Mutations in a nanobody designed against a PilT domain protein

Target, a PilT domain protein from Pseudomonadota: MSGKYLVDTHILLWVLNADSRLSDHHRDIFLAGREVIISAVSVAEIAIKKSIGKVTLTGDVVDILRSNGIPILGINELHAARLEHLPLHHRDPFDRLLVAQAQIEGLTLVTADRQFSSYDVALV

Starting nanobody (VHH): QVQLVESGGALVQPGGSLRLSCAASGFTVSNSAVRWYRQAPGKEREWVAYILFTDAFKSYEDSVKGRFTISRDDARNTVYLQMNSLKPEDTAVYYCAKKVVLSGLETSTSWGQGTQVTVSS

Structure prediction before any mutation:
């Protein structure tokens, strides 16, 4: 799956909110028209955080993603089963599912979280 | 049906300016990322500029930074590329583009027909 990027939830939120914490490198991935993918895991995480007031986002994230030509990667049984074999570097199930999906689908994970470097996954 | 129509390309002298327009239909520019690309003869199409669905996120390829400005007019559903201090190396067909999701993870790029910019003395 060379050339395709799975963007983690924080990076997506920073893009959508024009957050200054978004690095120039990660911004360029979106801007250069690279093949960017968002996981349904991130959609779920955002939905949960909105429901408890931890995130403010105008509009429906699914509609925003689709309007911008950003495909949403569903969770399948291969992704889920992979969790059994992941090292326990993260306890957050959202993060662990993102790693599993990146490994199974051969995606490069886009993240600012250095803890992801502990997994066998391509990072930017 | 997504459609993009570029206009404003012309022959211009070095140091001159042009404003390209990308008129959009089938989607609203205010909630979509739109990109400008260019393709010189015998070269691969290359990215030039990007505007995200907010004006806060604009970015440019290094060779055009400080000379080109991307903007949009939501009322006219149009994206612009203001090109200043033009150089012969800016000679190309300029395209605007929008990504669309086809199915699953498959995407396609909707391209305009292009508009020719020629910079020569």
């Amino acid at each position: 799956m060379s050339g395709k990027y799975l963007v983690d939830t924080h990076i997506l939120l920073w893009v959508l909110n024009a957050d200054s914490r978004l690095s120039d490198h990660h911004r360029d991935i979106f801007l250069a028209g690279r093949e960017v993918i968002i996981s349904a895991v991130s959609v779920a995480e955002i939905a949960i955080k909105k429901s408890i007031g931890k995130v403010t986002l105008t509009g429906d994230v699914v509609d925003i993603l689709r309007s911008n030509g950003i495909p949403i990667l569903g969770i399948n049984e291969l992704h889920a089963a992979r969790l059994e074999h992941l090292p326990l570097h993260h306890r957050d199930p959202f993060d662990r599912l993102l790693v599993a999906q990146a490994q199974i689908e051969g995606l490069t994970l886009v993240t600012a979280d250095r803890q992801f470097s502990s997994y066998d996954v391509a990072l930017v | 049906q997504v459609q993009l129509v570029e206009s404003g390309g012309a022959l211009v002298q070095p140091g001159g300016s042009l404003r390209l327009s990308c008129a959009a239909s089938g989607f609203t520019v205010s909630n979509s990322a739109v990109r400008w690309y260019r393709q010189a003869p015998g070269k691969e199409r290359e990215w030039v500029a990007y505007i995200l669905f907010t004006d806060a996120f604009k970015s440019y390829e290094d060779s055009v930074k400080g000379r080109f400005t991307i903007s949009r007019d939501d009322a006219r559903n149009t994206v612009y590329l203001q090109m200043n201090s033009l150089k012969p190396e800016d000679t190309a067909v300029y395209y605007c583009a929008k990504k669309v999701v086809l199915s699953g993870l498959e995407t396609s790029t909707s391209w305009g027909q292009g508009t020719q910019v020629t910079v020569s003395s």

The site comprises helical stretches of the target around V15–L16, R27–A32 and I64–N68, together with adjoining loops, including G69–L73. It offers both nonpolar side chains and backbone groups available for hydrogen bonding. Residues are numbered sequentially along each chain, without an antibody numbering scheme. All structures and binding outcomes here are computed predictions, and none has been measured. Each mutant is made from, and compared with, the best design so far.

1. A33→M + T107→V. Binder A33, in CDR1, makes a backbone hydrogen bond to target N68, and T107, in CDR3, rests on target P71. With both mutations, modelled binding holds steady, and neither is kept. M33 retains the bond and reaches target F30, while V107 touches target G69 and P71. The added nonpolar contact brings no evident net benefit.

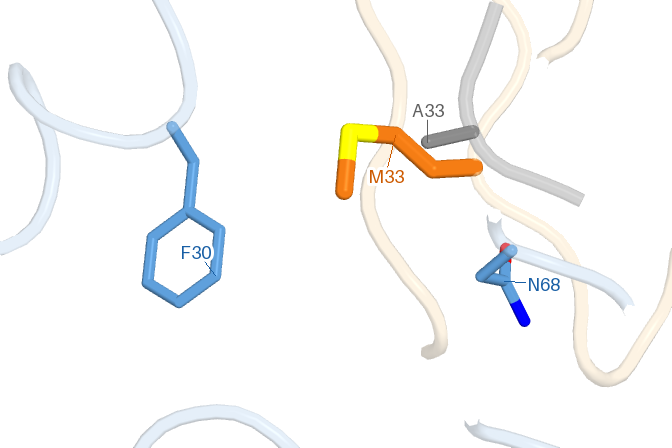
A33→M beside target F30 and N68, with the old side chain gray, the new one orange and target residues blue, as in all close-ups. In every panel, a dashed line is a polar contact in that particular model; some don't hold up in repeat predictions, and the text doesn't count them.

2. F53→I. This CDR2 phenylalanine lies against target L16, I64 and N68. Predicted affinity stays about the same, and F53 is retained. Isoleucine keeps only the contact with target I64, which suggests that a smaller hydrophobic side chain can stand in for the ring.

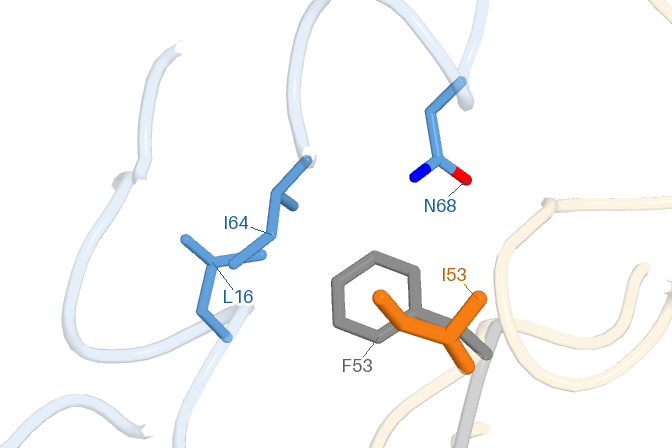
F53→I with target L16, I64 and N68.

3. K98→T. The CDR3 lysine donates a hydrogen bond to the backbone of target S67. The mutant is predicted to associate about as readily as the best design so far and is set aside. Threonine only grazes S67, and the nanobody shifts. Binder F53 gains contacts with target F30, N68 and I70, while binder F57, K99 and L105 lose some of theirs. These gains and losses may cancel.

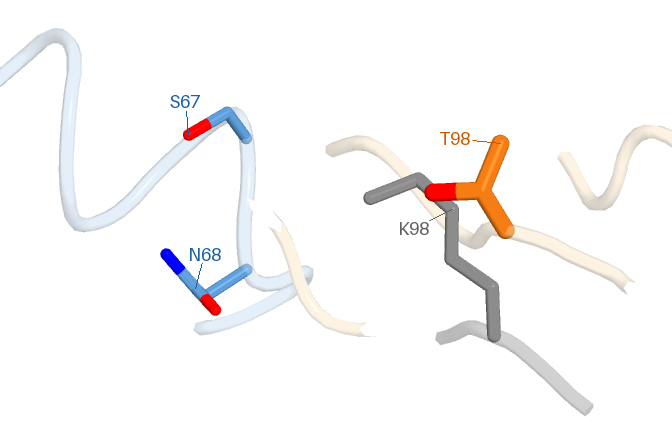
K98→T with target S67 and N68.

4. N31→R. Binder N31, in CDR1, bonds to target N68 through its own backbone. In the model, the mutation probably leaves affinity unaltered, and it is not kept. Arginine makes the same hydrogen bond, and binder F57 picks up target R27. A bond made by the main chain plausibly tolerates quite different side chains.

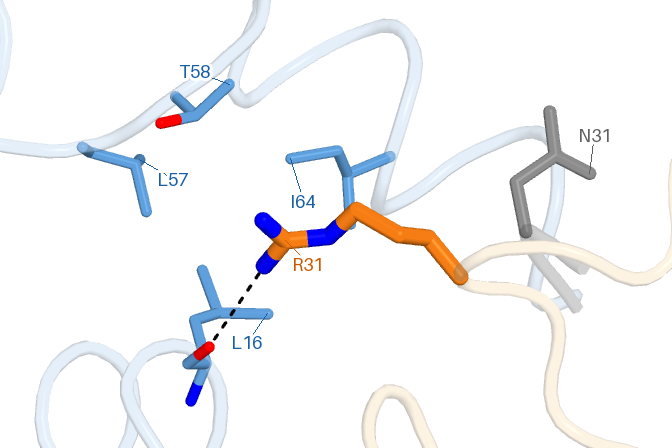
N31→R with target L16, L57, T58 and I64.

5. L52→F + F57→M. In CDR2, L52 just brushes target V15, while F57 covers target V15, A18 and L22. The pair seems to help predicted binding, and both mutations are carried forward. F52 sits against target V15, L16, L31 and N68, and M57 lies along target A18 and R27. The new ring may fill the largely hydrophobic surface between the helices, with flexible methionine adapting beside it, but the gain cannot be assigned to either mutation alone.

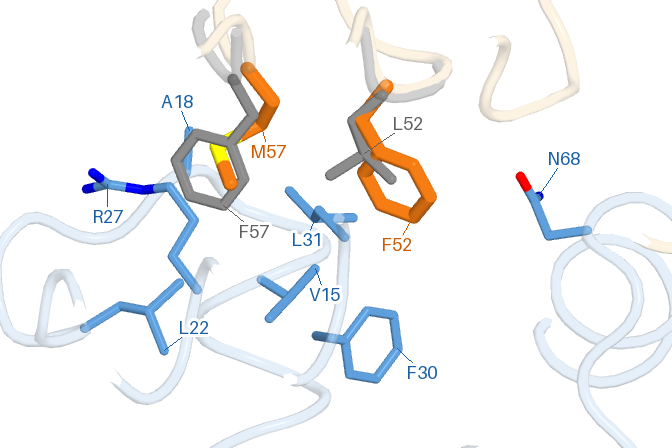
L52→F + F57→M with target V15, A18, L22, R27, F30, L31 and N68.

6. F52→R. The binder's ring contacts target V15, L16, L31 and N68. Relative to the best design so far, the mutant is expected to bind far worse, and F52 stays. The model cannot place this nanobody reliably, so its contacts are unknown. A likely cause is the cost of burying a charged group among valine and leucine side chains.

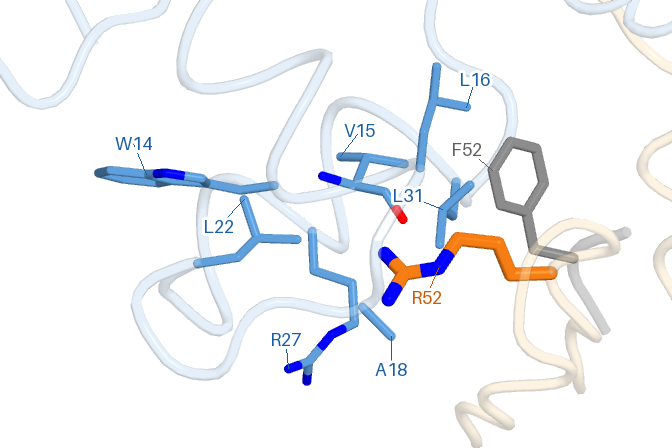
F52→R, laid onto the earlier design's pose, with target W14, V15, L16, A18, L22, R27 and L31.

7. F52→P. The same ring, seated on target V15, L16, L31 and N68, is exchanged for proline. Modelled binding drops, and the mutation is discarded. P52 makes no lasting contact with the target, and the nanobody changes position. Proline probably leaves the hydrophobic patch uncovered and may also distort CDR2.

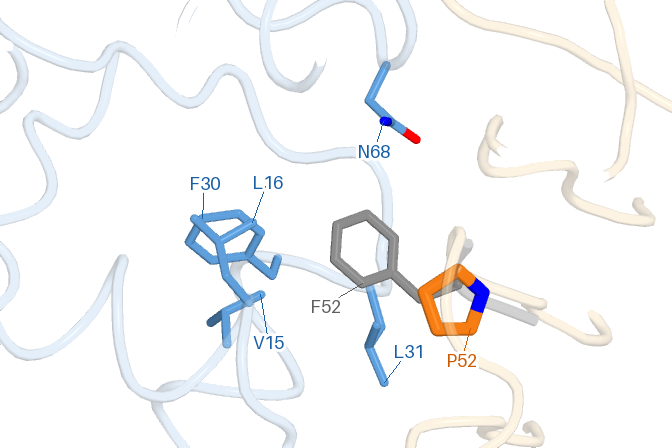
F52→P with target V15, L16, F30, L31 and N68.

8. T54→S. This CDR2 threonine has only a glancing contact with target L16. Predicted affinity is essentially unchanged, so T54 remains. Serine touches target A18 just as lightly. The position appears peripheral, with little depending on threonine's methyl group.

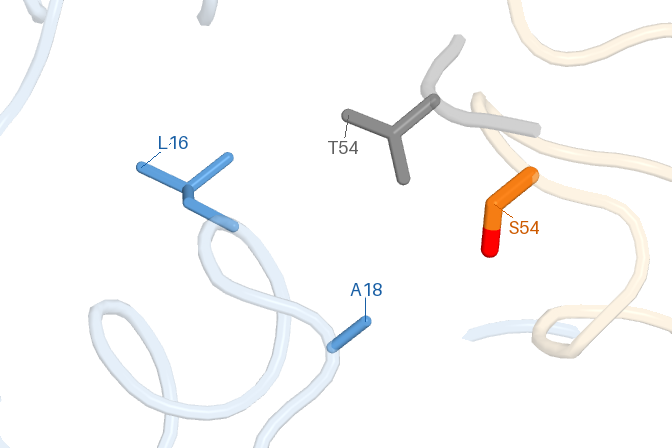
T54→S with target L16 and A18.

9. N31→T. In the best design so far, the backbone of binder N31 hydrogen-bonds to target S67 and N68. The mutant is predicted to associate about as readily and is not adopted. T31 keeps only the bond to N68, and neighboring binder S32 loses its bond to the backbone of target S67. These CDR1 bonds to S67 therefore seem dispensable.

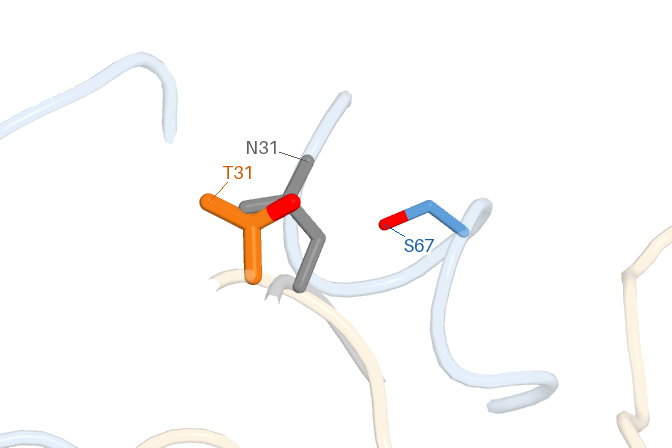
N31→T beside target S67.

10. N31→G. Binder N31 again starts with backbone bonds to target S67 and N68. According to the model, the mutation probably raises affinity, and it is carried forward. G31 keeps the bond to N68, and binder A33 now also packs against that residue. In CDR3, K99 and V101 form backbone-to-backbone hydrogen bonds with target G69 and R66, respectively. Binder S32 and R35 lose their bonds to target S67 and L31, and binder T107 leaves target P71. Glycine permits backbone angles that are unfavorable for asparagine, arginine or threonine, which may let the loops settle closer to the target.

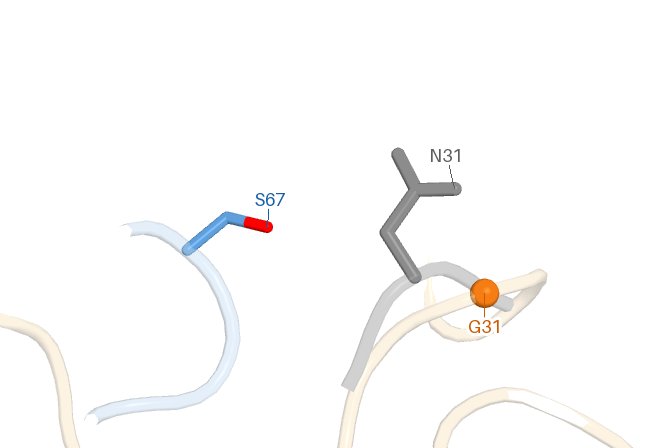
N31→G beside target S67.

11. S59→W + V101→D. Binder S59, in CDR2, hydrogen-bonds to target D28 and touches target L31. Binder V101 pairs with the backbone of target R66 and lies against R66, G69, I70 and P71. The combination seems to hurt predicted binding severely and is rejected. No reliable bound arrangement emerges. Tryptophan may be too large for serine's place, and aspartate would put a charge against nonpolar groups and backbone carbonyls. Either or both could be responsible.

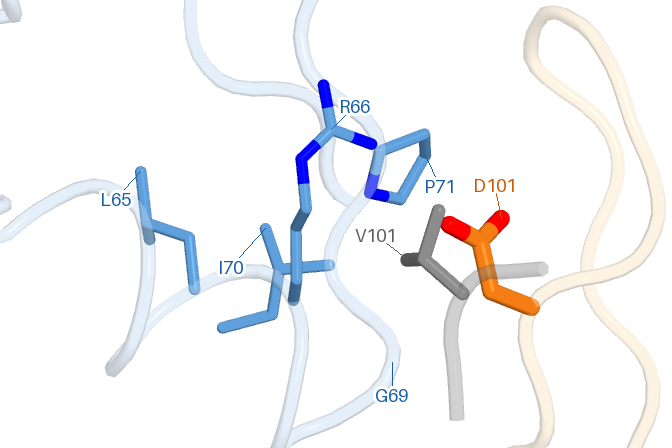
V101→D with target L65, R66, G69, I70 and P71.

12. V101→Y + L105→S. In CDR3, V101 contacts target R66 and G69–P71, while L105 rests on target M1, P71 and L73. This mutant is expected to bind far worse than the best design so far, and neither mutation is kept. Its placement is too uncertain to assign contacts. Tyrosine may crowd the target loop, and serine removes hydrophobic surface, but their effects cannot be separated.

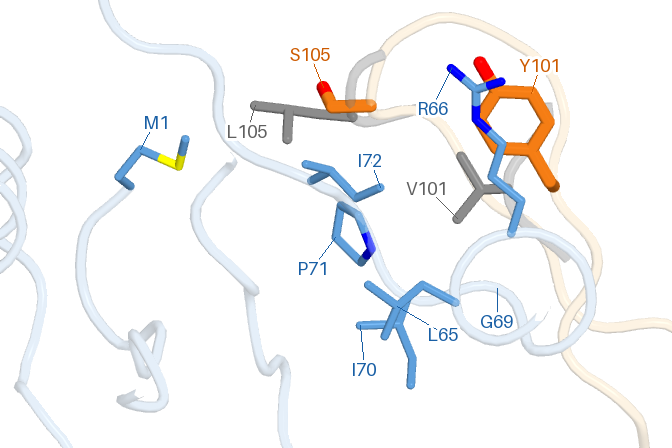
V101→Y + L105→S with target M1, L65, R66 and G69–I72.

13. K98→F. Binder K98 still hydrogen-bonds to the backbone of target S67. With phenylalanine, modelled binding falls, so lysine stays. F98 scarcely reaches S67, although binder T107 regains target P71. Threonine also gave up the bond, at no evident cost in an earlier design, so the trouble may be a bulky, rigid ring in a polar spot.

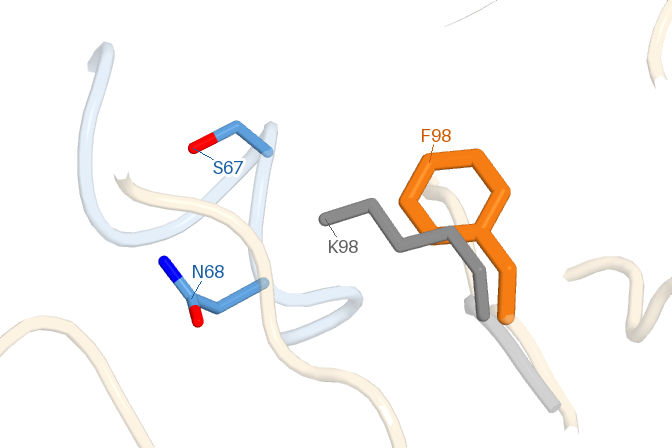
K98→F with target S67 and N68.

14. Y50→G. This CDR2 tyrosine leans on target L31. Predicted affinity goes up by a large margin, and the mutation is carried forward. G50 hardly touches L31, but binder R35 now packs against it and hydrogen-bonds to the backbone of target F30 and L31. Binder A33 loses its packing with target N68, as does binder F52 with target F30 and I70. The tyrosine, despite making a contact, was probably keeping R35 from the end of the target helix.

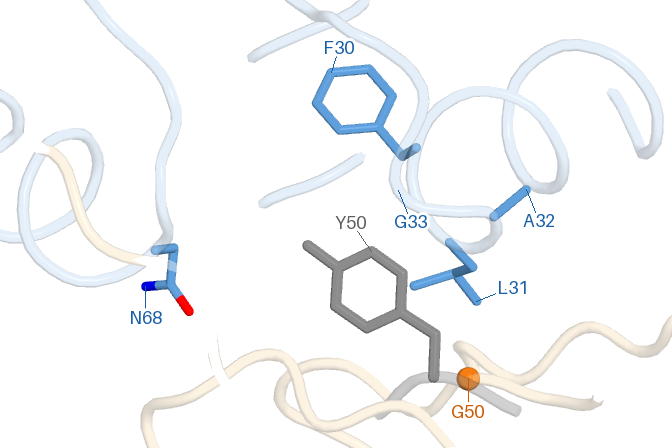
Y50→G with target F30, L31, A32, G33 and N68.

15. S32→L. Binder S32, in CDR1, now only skims target N68. The mutant is predicted to associate less readily than the best design so far and is dropped. Leucine packs against target S67, and binder F52, K99 and L105 gain contacts. However, the backbone bonds from binder G31, K99 and V101 to target N68, G69 and R66 disappear. The larger side chain may wedge the two main chains apart.

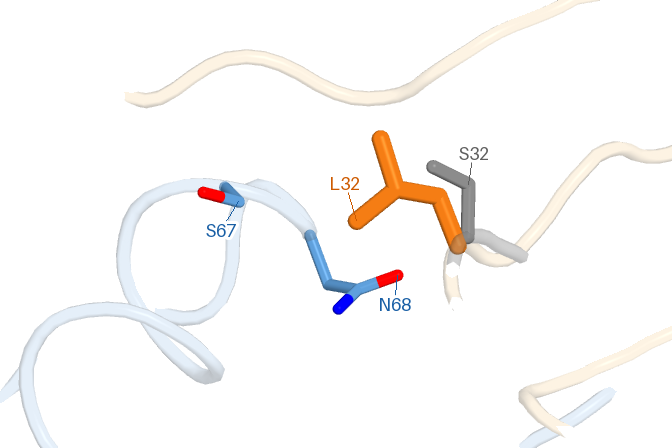
S32→L with target S67 and N68.

16. F52→L + F53→L. Binder F52 contacts target V15, L16, L31 and N68, and binder F53 contacts target L16 and I64. In the model, the pair probably does not alter affinity, and both phenylalanines stay. L52 keeps target L31 and N68, and L53 keeps target L16. The CDR3 backbone bonds to target G69 and R66 are lost, while binder S32 and K99 gain bonds to target S67 and R34, perhaps in compensation. At least in this design, hydrophobic character seems sufficient without aromatic rings.

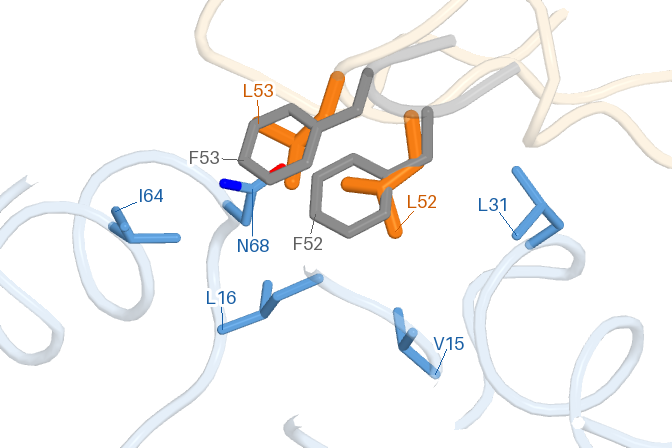
F52→L + F53→L with target V15, L16, L31, I64 and N68.

17. G31→P + G104→A. Binder G31 makes a backbone bond to target N68, and G104, in CDR3, lightly touches target P71 and I72. Together the mutations seem to hurt predicted binding, and neither is kept. P31 preserves the bond, and A104 adds only faint contacts with target I37 and L73. Binder A33 and F52 gain packing, but CDR3 loses its backbone bonds to target G69 and R66. Reduced flexibility in either loop could be the cause.

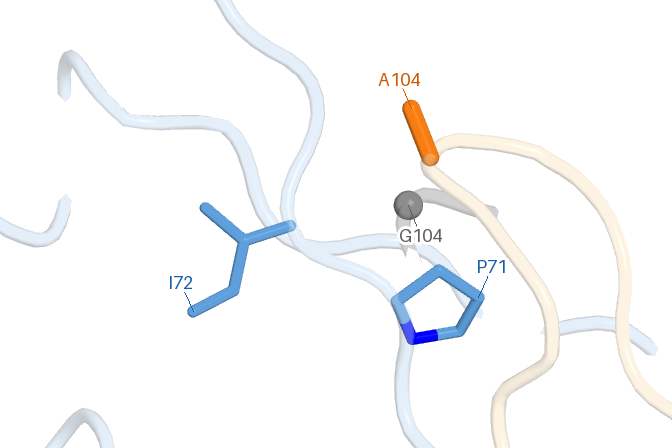
G104→A with target P71 and I72.

18. R35→T. Binder R35, in CDR1, hydrogen-bonds to the backbone of target F30 and L31 and lies against target L31 and G33. Relative to the best design so far, the mutant is expected to bind worse, and arginine is retained. T35 makes no persistent contact. Despite gains at binder A33, F53 and L105, binder F52 loses target L16, and the CDR3 bonds to target G69 and R66 break. Threonine is probably too short to reach the carbonyls at the helix end.

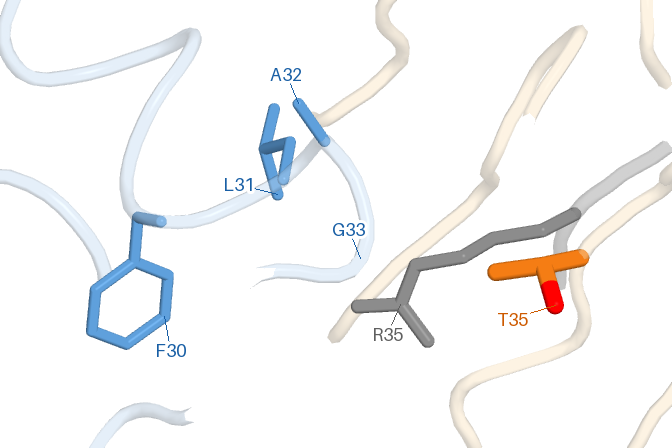
R35→T with target F30, L31, A32 and G33.

The best design overall carries N31→G + Y50→G + L52→F + F57→M and is predicted to bind far better than the starting nanobody, with a confidently modelled interface.

Final nanobody: QVQLVESGGALVQPGGSLRLSCAASGFTVSGSAVRWYRQAPGKEREWVAGIFFTDAMKSYEDSVKGRFTISRDDARNTVYLQMNSLKPEDTAVYYCAKKVVLSGLETSTSWGQGTQVTVSS

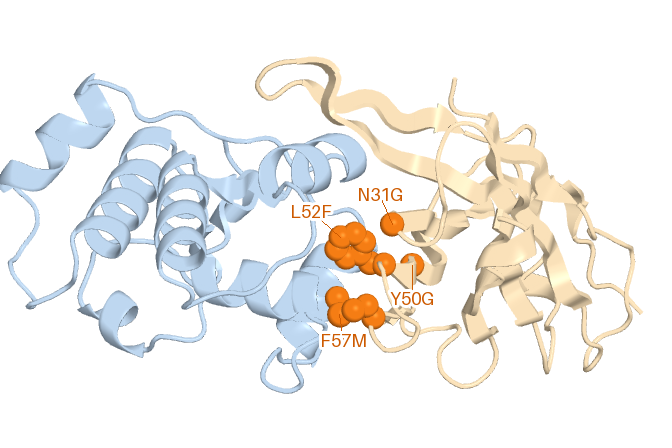
The final complex, with the target pale blue, the binder pale orange and side chains that differ from the start as orange spheres.

The predictions favor a binder that covers the target's hydrophobic surfaces while coming close enough to bond to its backbone. In CDR2, nonpolar residues at 52 and 53, either phenylalanine or leucine, suit the patch around target L16, L31 and I64, with M57 alongside. In CDR3, V101 and L105 cover the target loop around P71. Near target F30 and L31, the favored arrangement is a long hydrogen-bond donor, binder R35, given room by glycine at binder position 50 and flanked by framework W47 and the small, polar S59. Glycine at binder position 31 and a small residue at 32 appear to allow backbone bonding along target R66–G69, although one mutant loses the CDR3 bonds there without evident cost.

The predictions disfavor arginine or proline at binder position 52, a short side chain at 35, and bulky replacements such as leucine at 32 or phenylalanine at 98. They also argue against S59→W + V101→D, V101→Y + L105→S and G31→P + G104→A, though only as pairs. Added contact is an unreliable guide on this target, where the one large predicted gain from a single mutation comes from removing a side chain.